Substitutions in an antibody Fv against a Zn-dependent protease from Ahrensia

The surface covered by the binder, an antibody Fv, comprised a helical stretch of a Zn-dependent protease from Ahrensia and the loop and short strand that follow it. All structures and outcomes described here were computed rather than measured, and real binding may differ.

Target sequence: MAIEDTTKDWADRFAPDITTLEGIAHLAYAALPQEFRTLTANVPIHISEFPSEDITDDLGLESPFDILGLFEGEGASGKWTPGKKSSGNKLTLFRRAILDYWCENDETLHDIITHIIINELGMHYGLSEIQIADIENALD

Starting Fv: VH: QVQLQQSGAELVKPGASVKISCKASGYTFTDYYINWVKQRPGKGLEWIGQILPGFDKVNYNGKFKGKATLTADKSSSTAYMQFSSLTSEDSAVYFCARIYEDDPRAMAYWGQGTTLTVSS VL: DIQMTQTTSSLSASLGDRVSISCRASQDIYNYLNWYQQKPDGTVKLLIHYASNLASGVPSRFSGSGFGTDYSLTITNLEQEDIATYFCQQTDSNSYTFGAGTKLEIK

Binder residues are marked HC (heavy chain) or LC (light chain) and numbered sequentially along each chain. In the starting model, HC D31, Y32, Y33, L52, E101, P104 and R105 covered the target from Q34 to P44. LC Y30, Y32 and D92 met target P44, I45 and H46, while LC Y50 and N53 reached target E22 and H26. Each trial was compared with the reference, the best design up to that point.

In trial 1, LC N31R raised predicted affinity. The asparagine in CDR-L1 had only grazed target E22, whereas arginine formed a salt bridge with it and a hydrogen bond to the backbone of target T19. A long, positive side chain appeared to suit this acidic spot on the helix, and the variant became the reference.

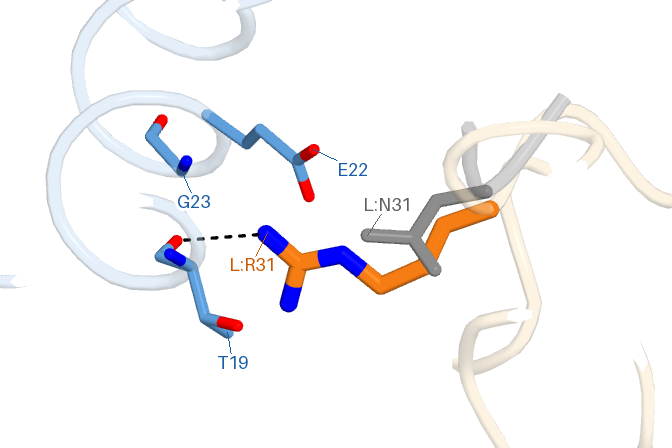
LC N31R near target T19, E22 and G23, with the old side chain gray, the new one orange and target residues blue. The close-ups each come from a single predicted structure, whose polar contacts are dashed; the text counts only contacts that most of the models share.

Trial 2, LC R31K, was predicted to weaken binding. Lysine kept the charge but held neither target T19 nor E22, suggesting that the reach and hydrogen bonding of the guanidinium group mattered. Arginine was retained.

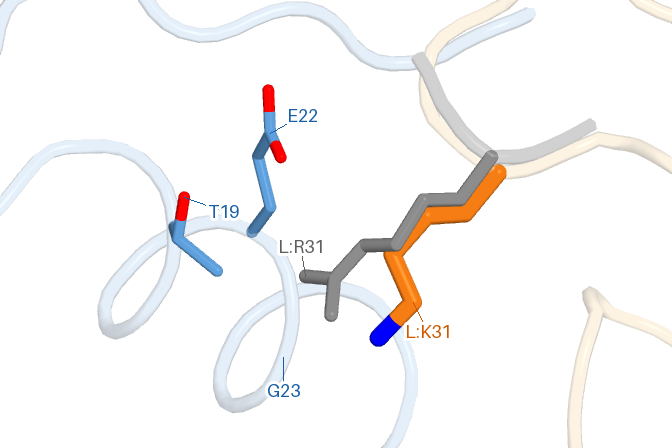
LC R31K near target T19, E22 and G23.

With HC Y32D + LC Y30L + LC Y32F in trial 3, computed binding went down sharply. The tyrosines had rested against target Q34, H46 and P44, respectively, and LC Y32 had also hydrogen bonded to the backbone of target I45. The variant could not be placed reliably and was discarded. Loss of the LC Y32 hydroxyl may have contributed, but no substitution was isolated.

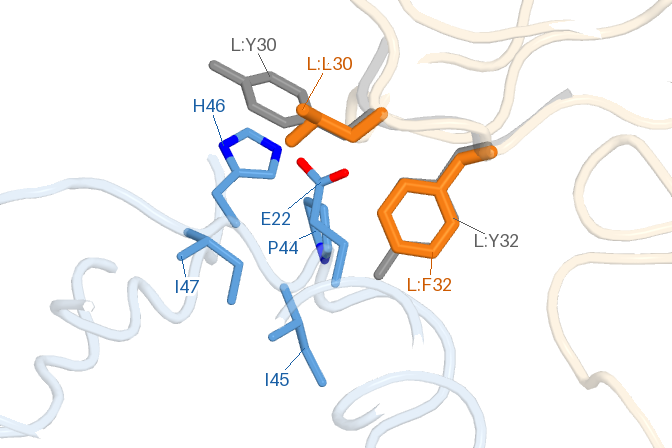
LC Y32F and LC Y30L with target E22, P44, I45 and H46.

HC D31E, in trial 4, was predicted to be tolerated. This CDR-H1 position bonded to target Q34 and T38 through its backbone, which probably explained its indifference to a longer side chain. The glutamate approached the like charge of target E35 at no evident net cost, and the reference was unchanged.

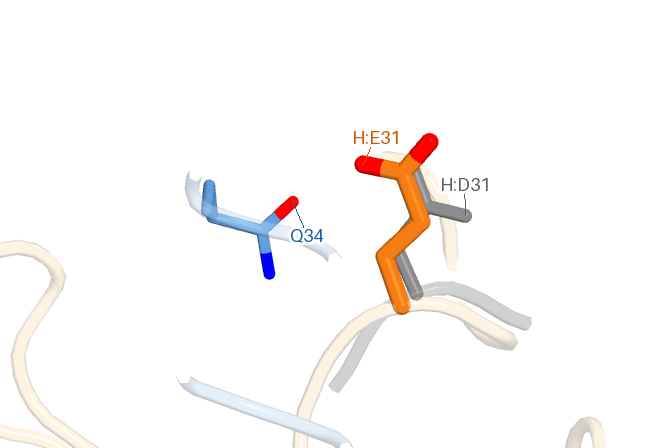
HC D31E beside target Q34.

Trial 5 introduced LC Y50W, and computed binding went up. In the reference, this CDR-L2 tyrosine lay against target H26, whereas tryptophan spread across target E22, G23 and H26. Broader coverage of the helix apparently outweighed the loss of the backbone hydrogen bond from HC D31 to target T38. The substitution was carried forward.

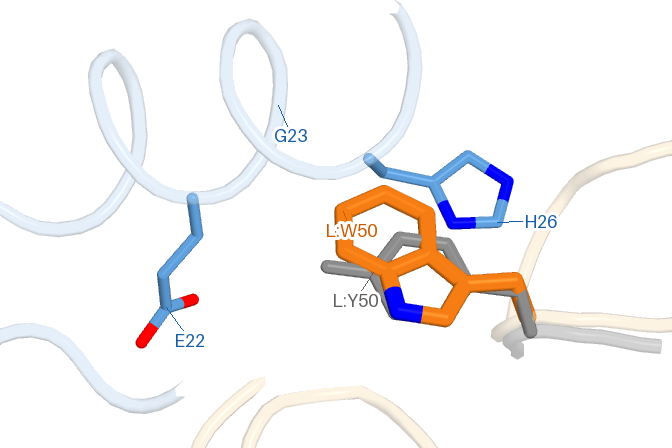
LC Y50W with target E22, G23 and H26.

In trial 6, LC Y32M was predicted to be severely damaging. The tyrosine had covered target P44 while hydrogen bonding to the backbone of target I45, and with methionine no dependable complex emerged. A flexible side chain with neither ring nor hydroxyl probably could not fill both roles, and tyrosine stayed.

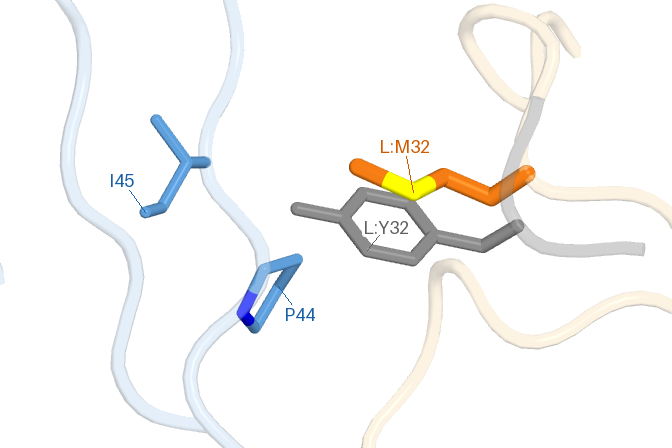
LC Y32M beside target P44 and I45.

LC H49S left predicted affinity about level in trial 7. The framework histidine had only brushed target H26, and serine made no lasting contact, so little seemed to depend on this position. HC D31 regained its backbone bond to target T38, but the variant was not adopted.

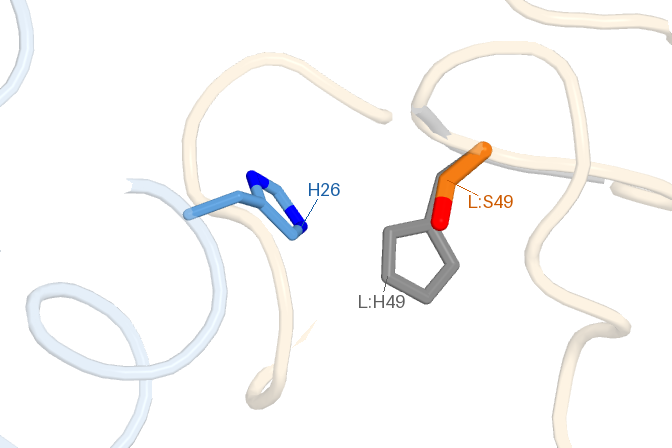
LC H49S beside target H26.

Trial 8 combined HC R105Y + LC Y32F, and predicted affinity fell steeply. Both original residues had contacted target P44, with hydrogen bonds to the target backbone at A41 and I45, respectively. The Fv now adopted a different pose, with both new rings against target K79 and W80. Removing those bonds may have released it from the original site, although the two effects could not be separated. The reference stood.

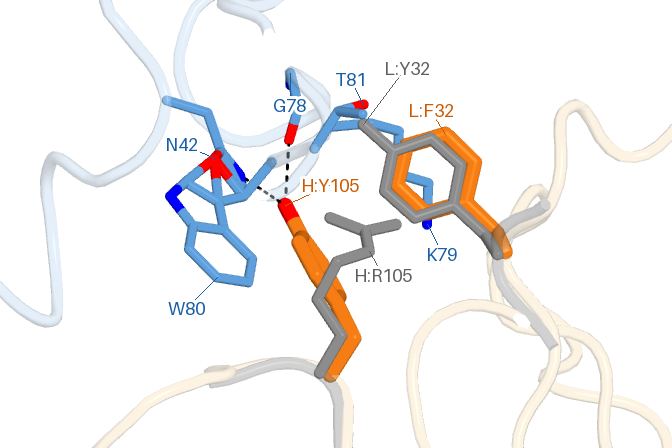
HC R105Y + LC Y32F near target N42, K79 and W80, with the old binder laid onto the new pose.

In trial 9, HC D102S + LC Y30R + LC D92L was predicted to weaken binding greatly. LC Y30 had leaned on target H46 and LC D92 had hydrogen bonded to it, while HC D102 scarcely reached target R37. The variant had no trustworthy pose and was dropped. Replacing both partners of target H46 at once was a plausible but unproven cause.

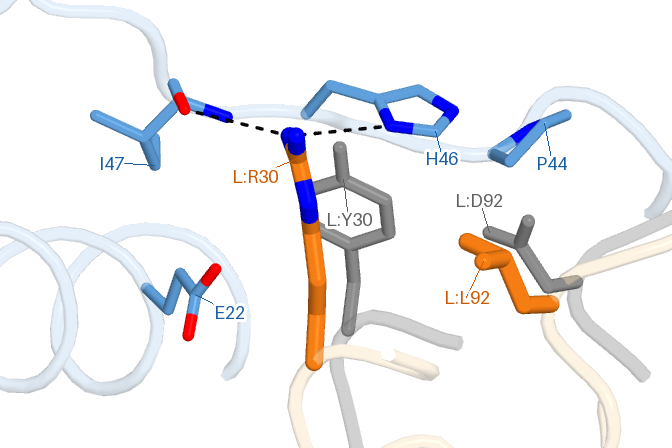
LC Y30R and LC D92L with target E22, P44, H46 and I47.

HC L52I + HC P104L, in trial 10, was predicted to be advantageous. In CDR-H2, isoleucine contacted target T38 as leucine had. In CDR-H3, the new leucine kept the proline's contacts with target R37 and A41 and added T38, though LC N53 lost its hydrogen bond to target H26. Fuller nonpolar packing at HC 104 may have produced the gain, but neither substitution was tested alone. Both entered the reference.

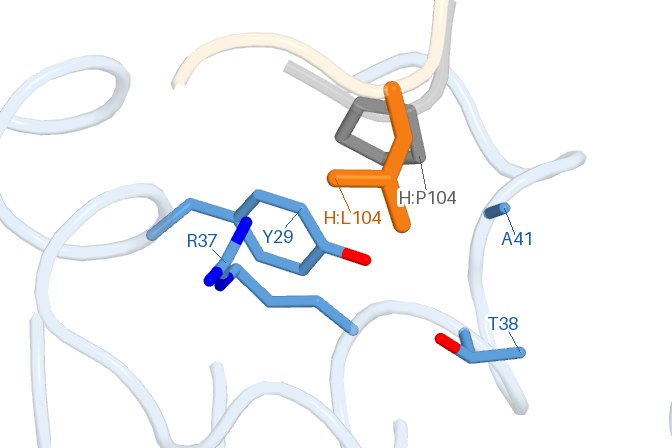
HC P104L with target Y29, R37, T38 and A41.

Trial 11 made HC Y33I + HC I99T + LC N94D, and predicted affinity rose. Contacts at these positions did not explain the result: before and after, HC 33 skimmed target T38 and A41, LC 94 skimmed target N42, G88 and N89, and HC 99 had no persistent contact. Elsewhere, HC F55 settled against target T38 and L39, and HC D31 recovered its backbone bond to target T38, suggesting an indirect adjustment of the loops. All three substitutions were kept.

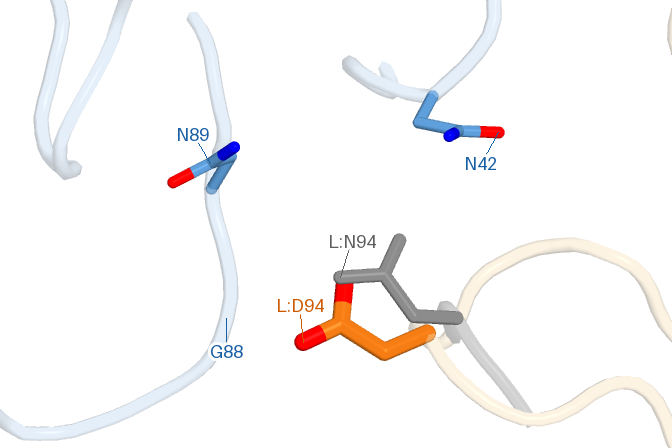
LC N94D near target N42, G88 and N89.

With LC Y30H in trial 12, computed binding hardly moved. Histidine still lay against target H46 and added a hydrogen bond to it, so the smaller polar ring appeared to be an even exchange. The reference kept tyrosine.

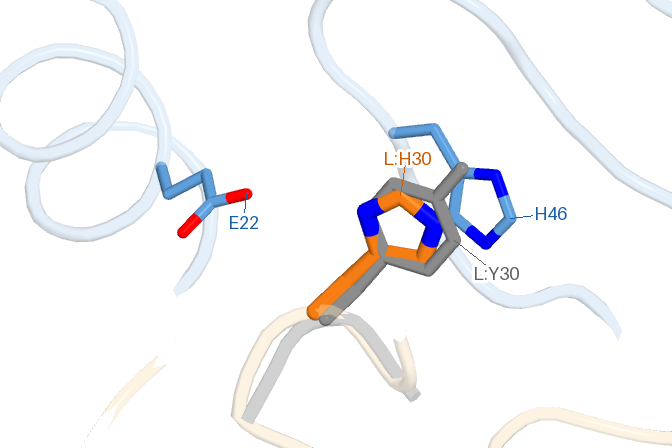
LC Y30H with target E22 and H46.

In trial 13, HC Y32R + HC F55D lowered predicted affinity. Arginine preserved the contact with target Q34 and gained a hydrogen bond there, but aspartate lost the phenylalanine's hold on target T38 and L39. Removal of that hydrophobic contact in CDR-H2 seemed the likelier cause, although it was not isolated. Neither substitution was kept.

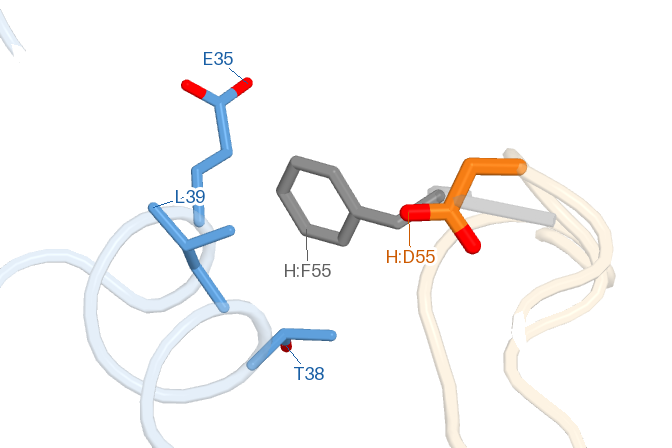
HC F55D near target E35, T38 and L39.

Trial 14 paired HC N59S + LC Y30D, and computed binding went down by a large margin. Serine gave up only a marginal contact with target N42. Aspartate still touched target H46 and hydrogen bonded to it, but brought a negative charge close to target E22. Repulsion was a reasonable explanation, though a contribution from HC N59S could not be excluded, and the pair was set aside.

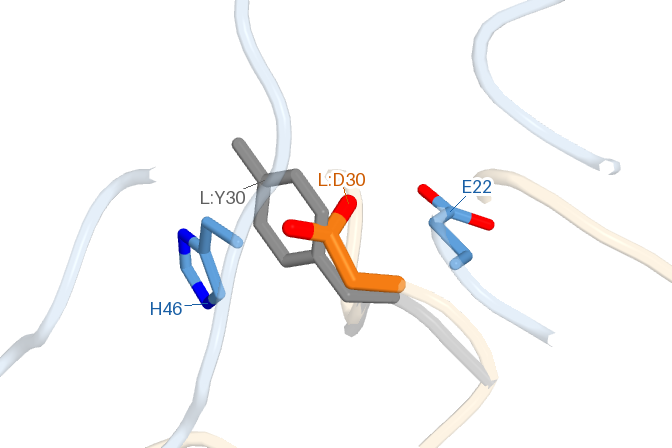
LC Y30D with target E22 and H46.

HC D102E + LC Y30T was predicted to be tolerated in trial 15. Either acid at HC 102 sat at the fringe of target A30 and R37. Threonine contacted target E22 as well as H46, and HC Y32 gained a hydrogen bond to target Q34. A ring thus seemed dispensable at LC 30, but without a clear gain the reference remained.

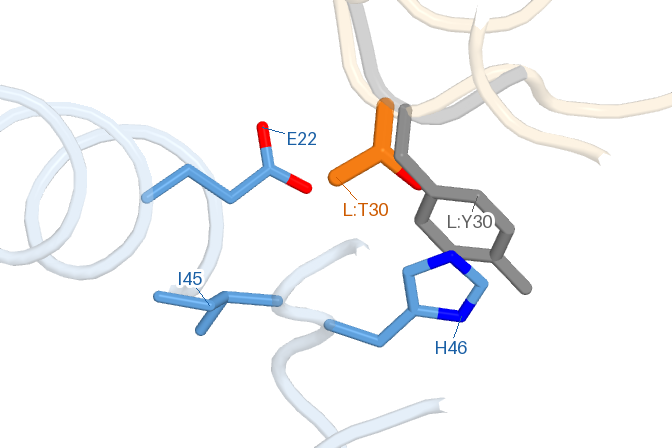
LC Y30T with target E22, I45 and H46.

In trial 16, HC I52V left predicted affinity essentially unchanged. In this reference the isoleucine made only slight contact with target T38, as did valine, so shortening it probably removed little. Isoleucine was retained.

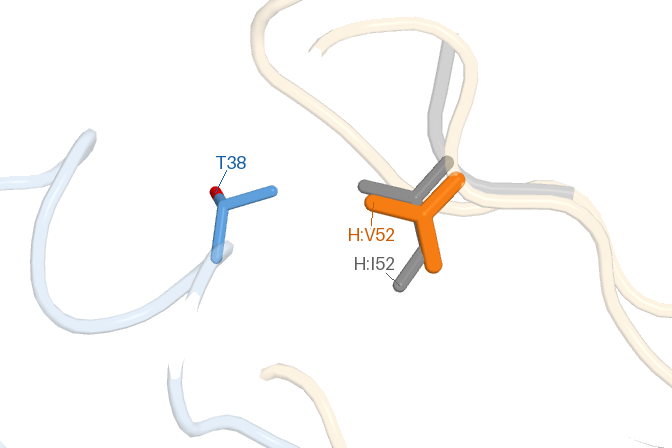
HC I52V beside target T38.

The best design overall came from trial 11 and carried HC Y33I + L52I + I99T + P104L and LC N31R + Y50W + N94D. Its predicted binding was far stronger than that of the starting Fv, and its interface was modelled with confidence.

Final Fv: VH: QVQLQQSGAELVKPGASVKISCKASGYTFTDYIINWVKQRPGKGLEWIGQIIPGFDKVNYNGKFKGKATLTADKSSSTAYMQFSSLTSEDSAVYFCARTYEDDLRAMAYWGQGTTLTVSS VL: DIQMTQTTSSLSASLGDRVSISCRASQDIYRYLNWYQQKPDGTVKLLIHWASNLASGVPSRFSGSGFGTDYSLTITNLEQEDIATYFCQQTDSDSYTFGAGTKLEIK

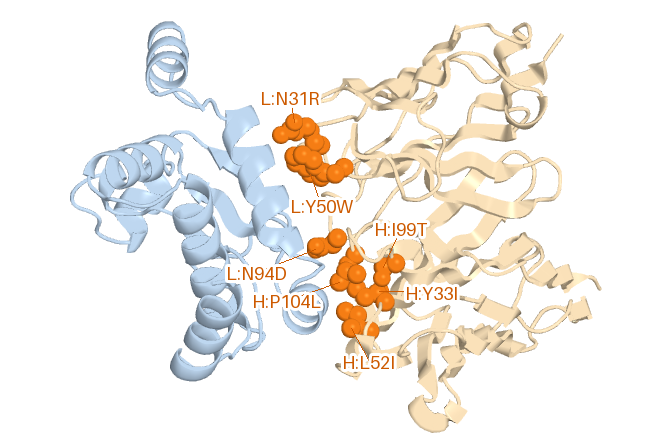
The whole final complex, with the target pale blue, the binder pale orange and side chains that differ from the start as orange spheres.

Along the target helix from T19 to H26, the predictions favored arginine at LC 31 to pair with target E22, and tryptophan at LC 50 to cover the helical face. Around target R37 to L39 they favored hydrophobic side chains, HC L104 and HC F55, although that evidence came from combined substitutions. HC D31 and HC E101 added backbone hydrogen bonds, and HC Y32 covered target Q34. On the target loop and strand from A41 to H46, the favored designs kept HC R105 and LC Y32, which both packed and bonded to the target backbone, and LC D92 as a polar partner for target H46. LC 30 accepted tyrosine, histidine or threonine.

The predictions argued directly against lysine at LC 31 and methionine at LC 32. Less directly, they argued against an acid at LC 30 near target E22, an acid at HC 55, removing the hydrogen-bonding groups of HC R105 and LC Y32, and replacing both partners of target H46 together.